CtsR is a transcriptional regulator that represses heat-shock genes in Bacillota. The target chain, which may be one domain of the protein, was: MARLSDIIEEFIKEMFNNNSNNNVIFIKRNELADQFRCAPSQINYVLTTRFTYEKGYLIESKRGGGGHIAIKQLEKDCFNNREEVINESIGDTITYHNASALLDHLHESEIISKRECEIMKMAVNDRSLASSENRNKVRADILKGMIMIILS

The starting binder was a nanobody, numbered sequentially like the target rather than by an antibody scheme: QVKLEESGGGSVQAGGSLRLSCAASGHIRNIDAMGWFRQVPGKEREGVARIRAGDGRTWYADSVRDRFTISQDNAKNTVYLQMNSLKLEDTAIYYCTLELYVPALPGATRDVWGQGTQVTVSS

The predicted pose of the binder on its target:
């Protein structure tokens, strides 16, 4: 007897097989729940139990994003390029709101101290960058550099 | 905080063998992989071998493939590097690494490095 969780898991895995040269798929939790006629919590259950880091997956959901979730399939069998990963994760520009949220998350994960978090927030806030013509780009560049050092 | 303690380095004649060990201690979580780098003074560090903690999948640099073997003991948070058929060019400082995944930055790791252990191969 195929359980609903197994069916949902297989569907998500097939999305990776059908996605040419891309290790990332995007799903909408509520849309998938409607498709399988289940509660969104059942989708969360599948994601948290079947698509774990130990099984080679990373899950990212946007706060307030209407159930949009990115699932990244880990494929590394060699050493990672940290600079490349950080550049892709932060992007070419970033708002202070998103930078601050990232720094808060690093602090909550015990990657940086409270003191380090406050210093980094000060370095990239709008007041510190007030004379920049392109604040969001400068913010992204500074944040990437800071995180490169933190993770090394 | 996490610490790595390397052992097993030393001097050996070409064609000989050495076994390196690296034990991780402290508050350890989010282990992605353990591995070994090496560095000849004046050159960049290069990856030697890596083992993914969750499934034991291994990777080796081409220069050491079939001569070096990486293994792990997850119960002891320890990684080993068996180095056979050693060559003069294997002389380097060998560094143990521990890669801890960072949930806030999917795909990124925070790396912890050992102090290094000297391996010297003589003719």
């Amino acid at each position: 007897m195929a359980r609903l969780s197994d069916i949902i898991e297989e569907f998500i895995k097939e999305m990776f097989n059908n996605n040419s040269n891309n290790n990332v798929i995007f799903i909408k939790r509520n849309e998938l729940a409607d498709q399988f006629r289940c509660a969104p919590s059942q989708i969360n259950y599948v994601l948290t139990t079947r698509f774990t880091y130990e099984k080679g997956y990373l899950i990212e959901s946007k706060r307030g994003g209407g159930g949009h979730i990115a699932i990244k399939q880990l494929e590394k069998d060699c050493f990672n390029n940290r600079e490349e990963v950080i550049n892709e994760s932060i992007g070419d520009t970033i708002t202070y709101h998103n930078a601050s949220a990232l720094l808060d998350h690093l602090h909550e994960s015990e990657i940086i101290s409270k003191r380090e978090c406050e210093i980094m927030k000060m370095a990239v806030n709008d007041r510190s960058l007030a004379s920049s013509e392109n604040r969001n780009k400068v913010r992204a560049d500074i944040l990437k550099g800071m995180i490169m050092i933190i993770l090394s | 905080q996490v610490k790595l303690e390397e052992s097993g380095g030393g001097s050996v004649q070409a064609g000989g063998s050495l076994r390196l060990s690296c034990a991780a201690s402290g508050h350890i979580r989010n282990i992605d992989a353990m591995g070994w780098f090496r560095q000849v003074p004046g050159k960049e560090r290069e990856g030697v071998a890596r083992i993914r903690a969750g499934d034991g999948r291994t990777w080796y640099a081409d220069s050491v493939r079939d001569r070096f073997t990486i293994s792990q003991d997850n119960a002891k948070n320890t990684v080993y590097l068996q180095m056979n058929s050693l060559k003069l060019e294997d002389t380097a400082i060998y560094y143990c690494t521990l890669e801890l995944y960072v949930p806030a930055l999917p795909g990124a790791t925070r790396d912890v490095w050992g102090q290094g252990t000297q391996v010297t191969v003589s003719s």

The site comprised a loop around the target's F79 and neighbouring helices bearing Y53, R82, L106 and L151. Nothing was measured in the laboratory: every structure and outcome was computed.

The first variant, R50N/L105K, altered a CDR2 arginine that hydrogen-bonded to the backbone of the target's K76 and C78 and lay against C78 and F79, and a CDR3 leucine resting on its L102 and I147. Compared with the starting design, it was predicted to bind far worse. No reliable pose emerged. Placing a charge among hydrophobic side chains may have been costly, although either mutation could have been responsible.

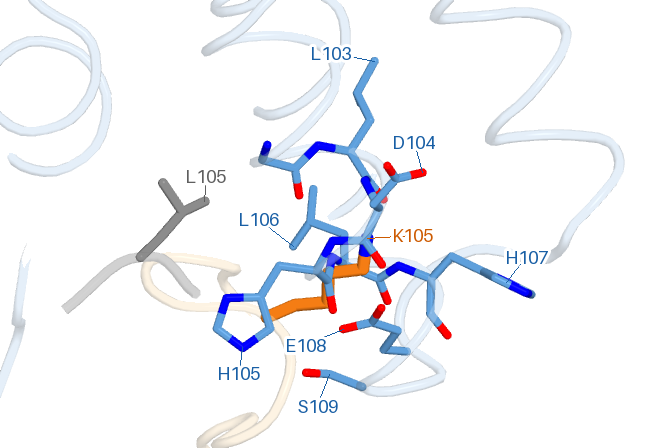
L105K, laid onto the earlier pose near target residues L102, H105 and L106, with the old side chain gray, the new one orange and the target blue. Only one of the repeated predictions is pictured each time, with dashes for its possible hydrogen bonds; only those that persist from model to model count as bonds in the text.

V102I/T109W enlarged two CDR3 residues, the valine grazing the target's L106, I111 and L151 and the threonine its N80, R82 and L151. With these mutations, the binder was expected to be a far looser partner. It could not be placed with confidence, perhaps because one or both sites lacked room.

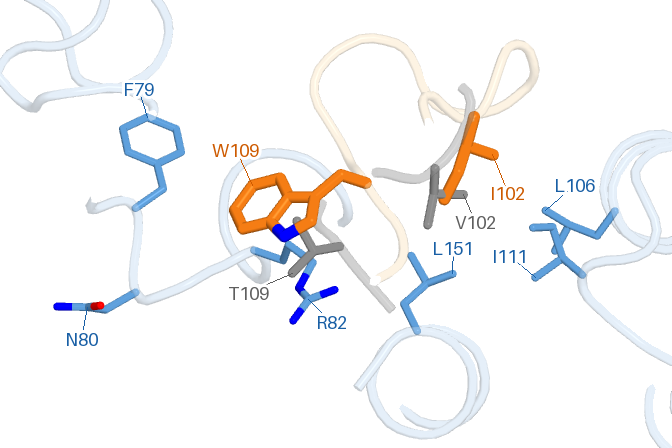
V102I/T109W beside target residues R82, L106, I111 and L151.

W59H/D111T replaced a CDR2 tryptophan lying on the target's D77, C78 and F79, and a CDR3 aspartate that formed a salt bridge with R82 and paired backbones with L151. The change appeared to enhance predicted binding, and this variant became the running best. In a shifted pose, H59 hydrogen-bonded to the target's D77 backbone, while T111 kept the backbone pairing and hydrogen-bonded to R82. The binder's T109 gained a backbone bond to R82, although its R29, D32 and R50 lost contacts. The aspartate's charge thus seemed dispensable, but neither mutation could be credited alone.

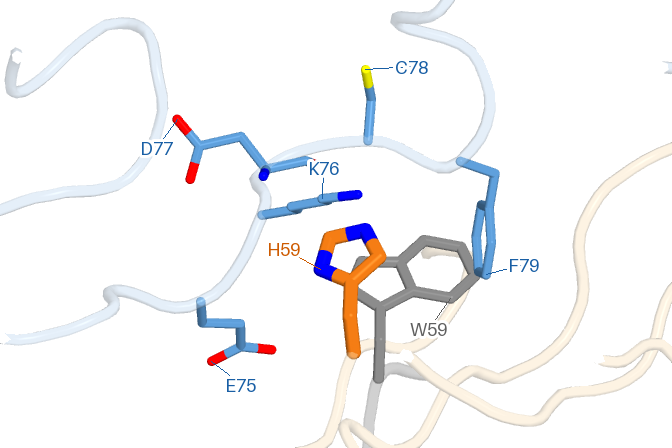
W59H beside target residues D77, C78 and F79.

R52T/G107M changed a CDR2 arginine skimming the target's L74, E75 and K76, and a CDR3 glycine at the edge of V85. The modelled interface bound worse. The binder adopted a different pose, with T52 making no lasting contact and M107 only brushing the target's F26 and V85, so the added bulk apparently bought little packing.

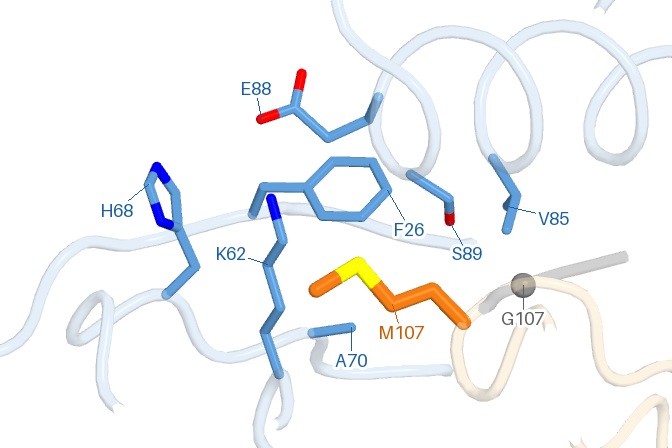
G107M near target residues F26 and V85.

R50L returned to the CDR2 arginine, which now simply lay against the target's F79. Next to the running best, this variant was predicted to bind better, and it was carried forward. The pose shifted and L50 retained the contact. Leucine probably supplied the nonpolar surface that suits an aromatic ring without bringing a charge alongside it.

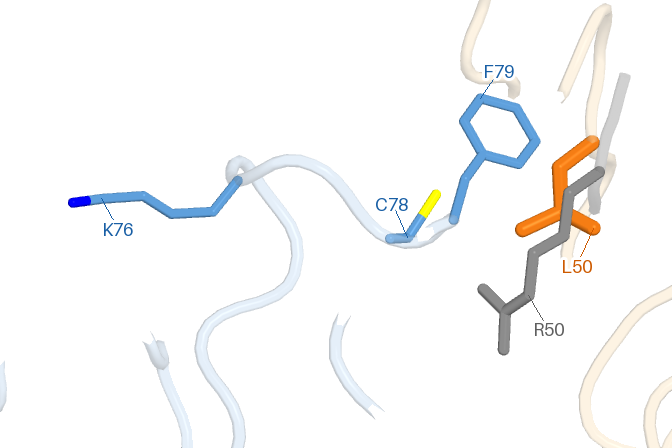
R50L beside target residues K76, C78 and F79.

D55L/R110E altered a CDR2 aspartate with no persistent target contact and a CDR3 arginine resting on the target's I111 and L151. These mutations were expected to make the binder a much looser partner. L55 remained unengaged, while E110 of the shifted binder moved to the target's F79 and formed a salt bridge with R82. That ion pair seemingly did not compensate for leaving the original site.

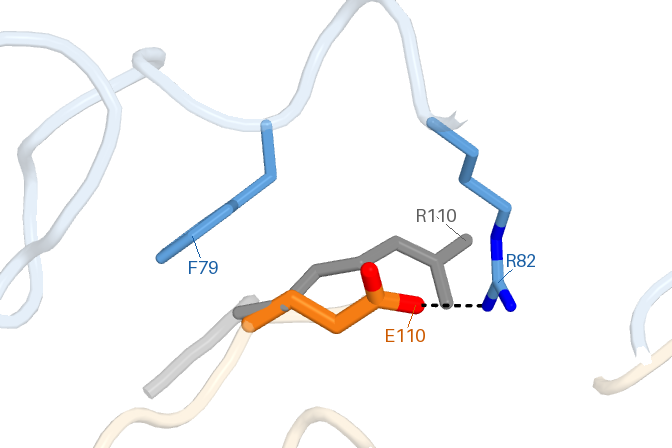
R110E near target residues F79 and R82, with the old binder laid onto the new pose.

H59F/V102M replaced the CDR2 histidine, by then only glancing off the target's F79, and the CDR3 valine, now seated on I111 and L151. The pair appeared to impair predicted binding severely. No dependable pose was obtained, leaving the cause uncertain, although both variants that enlarged V102 had behaved this way.

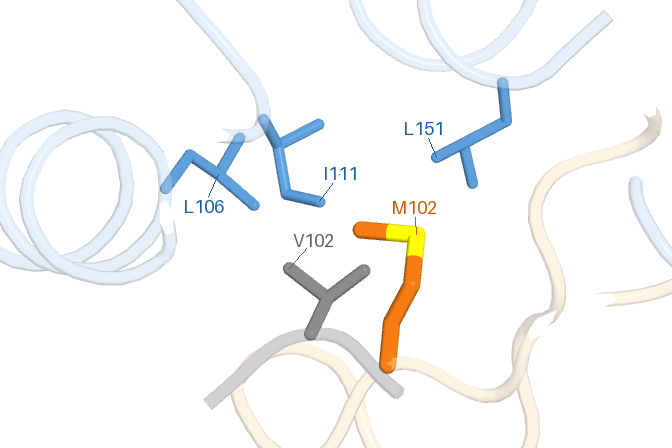
V102M beside target residues L106, I111 and L151.

L105Y/P106Y put aromatic rings in CDR3, where the leucine touched the target's L102 and I147 and the proline its A70. The computed interface bound far worse. The pose shifted, carrying Y105 to the target's N21, N22 and S89 and Y106 to F26 and H105, while the binder's F37 and A104 lost their packing. The rings were probably too large for the loop's original seat.

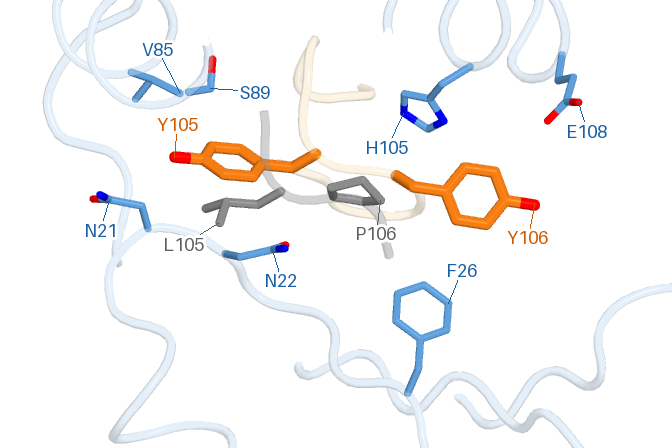
L105Y/P106Y near target residues N21, N22, F26, S89 and H105, with the old binder laid onto the new pose.

E99D shortened a CDR3 glutamate that formed a salt bridge with the target's R82. Relative to the running best, the variant was predicted to bind worse. D99 made no stable contact, suggesting that the same charge on a side chain one methylene shorter could not reach the arginine.

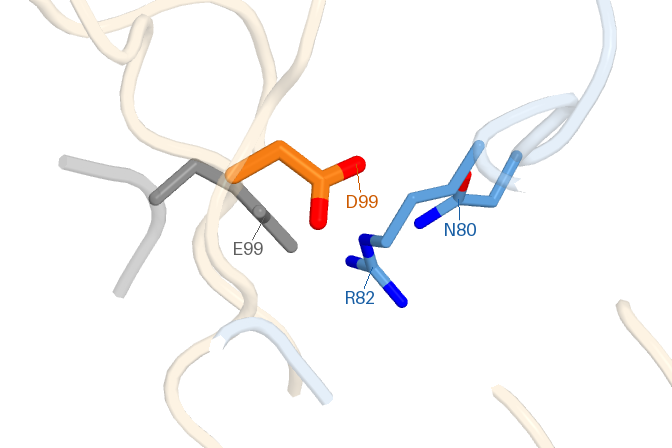
E99D near target residues N80 and R82.

R57K exchanged a CDR2 arginine that was salt-bridged to the target's E75. The binder was expected to remain an essentially unchanged partner, and the mutation was not retained. K57 lay against E75 without the bridge, while the binder's I31 and Y101 gained contacts with the target's Y53. Either these offset the loss or the bridge had contributed little.

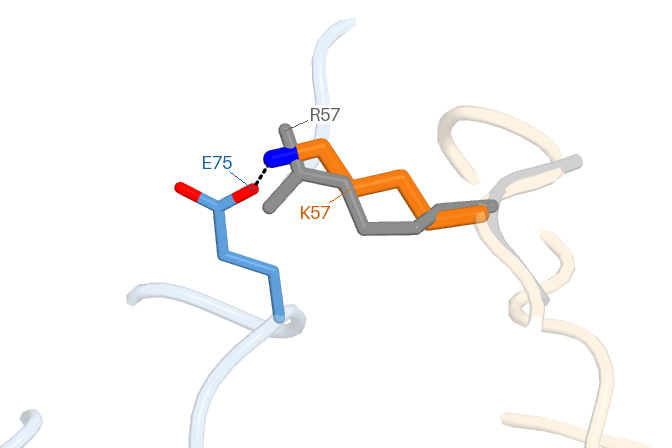
R57K beside target residue E75, with the old binder laid onto the new pose.

H59L/R110K combined mutations of the histidine at the fringe of the target's F79 and the arginine on its I111 and L151. In the model, the pair enhanced binding, and the variant became the running best. As the pose shifted, L59 covered the target's D77, C78 and F79, and K110 hydrogen-bonded to the I111 backbone while staying on L151. The binder's H27, Y101 and P103 engaged the target's E110, Y53 and S109, respectively, although its L105 left I147. Better loop packing and the new hydrogen bonds may each have helped.

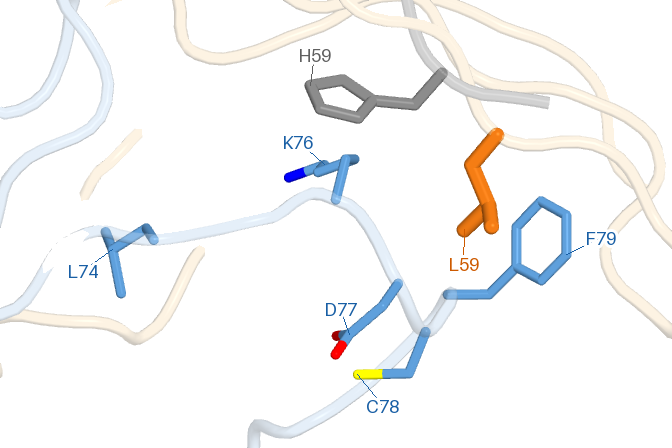
H59L beside target residues D77, C78 and F79.

G107A/T109I modified the CDR3 glycine, loosely bordering the target's Y53, L58, N81 and V85, and the threonine whose backbone bonded to R82. For this variant, the interface was predicted to bind far worse. I109 kept that bond and A107 met the target's V24, but the pose shifted. CDR2 gained contacts, while the binder's E99 lost its salt bridge and its Y101 and A108 lost their packing. Even modest extra bulk may have unseated CDR3.

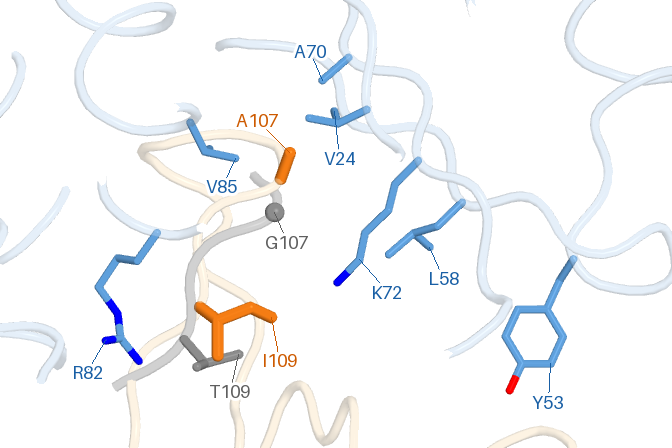
G107A/T109I among target residues V24, L58, R82 and V85.

K110L replaced the lysine that bonded to the target's I111 backbone and rested on L151. Set against the running best, it was computed to bind worse. Leucine preserved the packing but not the bond, and the binder's H27 and W113 also lost hydrogen bonds. Hydrophobic contact alone therefore seemed insufficient at this position.

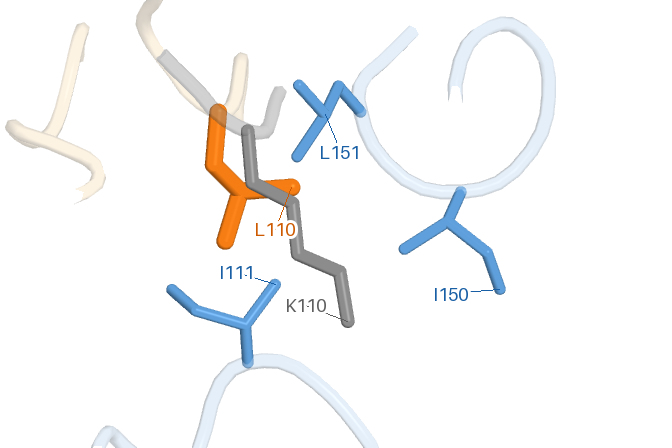
K110L beside target residues I111, I150 and L151.

P106F/G107R changed the CDR3 proline on the target's L58 and the adjacent, lightly engaged glycine. The resulting binder was expected to be a looser partner. F106 stayed on L58, and R107 lay against the target's V85 and formed a salt bridge with E88. The binder's R52 and L105 gained contacts, but its H27, P103 and A108 lost theirs. Proline and glycine, with their unusual backbone preferences, may have been shaping the loop.

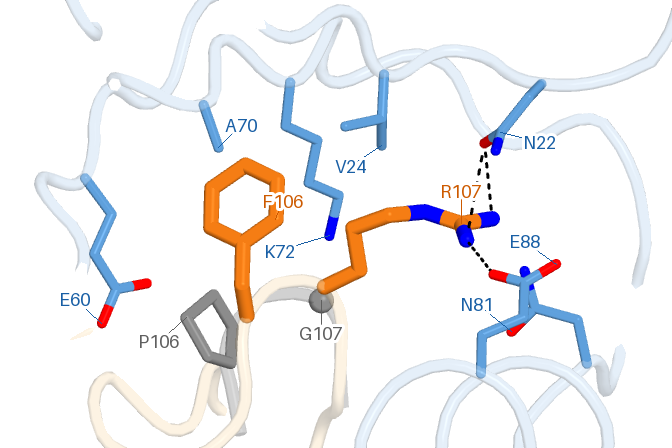
P106F/G107R near target residues V24, A70, K72 and E88.

P106L altered only the proline on the target's L58. It appeared to impair modelled binding. The leucine moved to the target's V24, A70 and K72, and the binder's R52 and L105 again gained contacts while its H27 and A108 lost them. As with tyrosine and phenylalanine, a larger side chain apparently could not substitute for proline's compact, rigid ring.

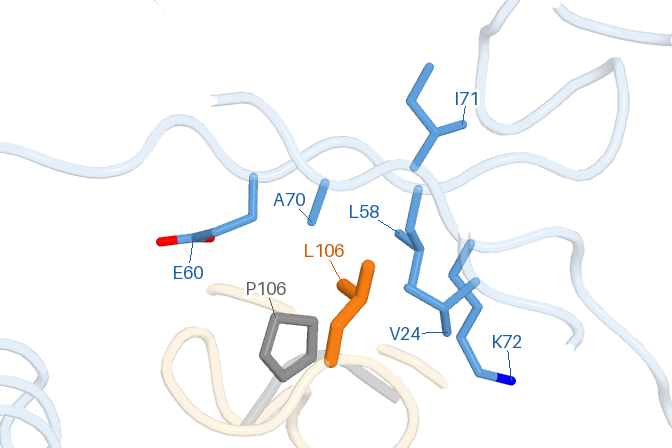
P106L among target residues V24, L58, A70 and K72.

The best design overall carried R50L/W59L/R110K/D111T. It had a confidently modelled interface and was predicted to bind far better than the starting nanobody. Its sequence was: QVKLEESGGGSVQAGGSLRLSCAASGHIRNIDAMGWFRQVPGKEREGVALIRAGDGRTLYADSVRDRFTISQDNAKNTVYLQMNSLKLEDTAIYYCTLELYVPALPGATKTVWGQGTQVTVSS

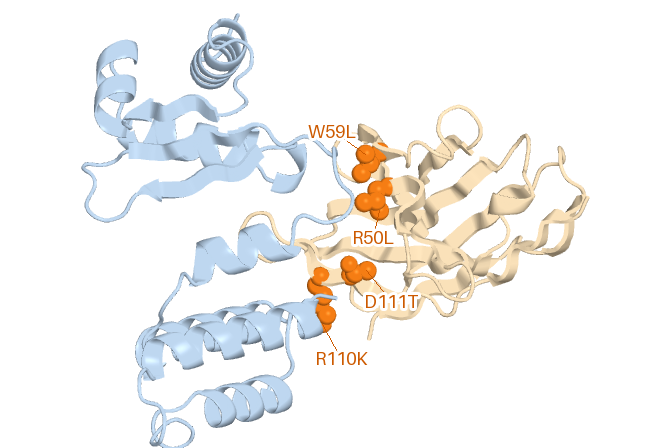
The final complex, with the target pale blue, the binder pale orange and side chains differing from the start as orange spheres.

Taken together, the predictions favored nonpolar packing around the target's F79, supplied by the binder's F37, L50 and L59. At the target's R82 they favored a glutamate long enough to reach from binder position 99, supported by hydrogen bonds from T109 and T111. At binder position 110 they favored lysine, which could both lie on the target's L151 and donate a bond to its I111 backbone. The binder's V102, A104 and L105 covered the hydrophobic patch around the target's L102, L106 and I111, with Y101 on the target's Y53 and P106 on its L58.

The predictions disfavored shortening the binder's E99, removing the charge of K110 or replacing P106. Variants with larger residues at binder positions 102, 105, 107 or 109, or an acid at 110, also fared poorly, although each carried a second mutation. New salt bridges or packing did not rescue variants that gave up established CDR3 contacts.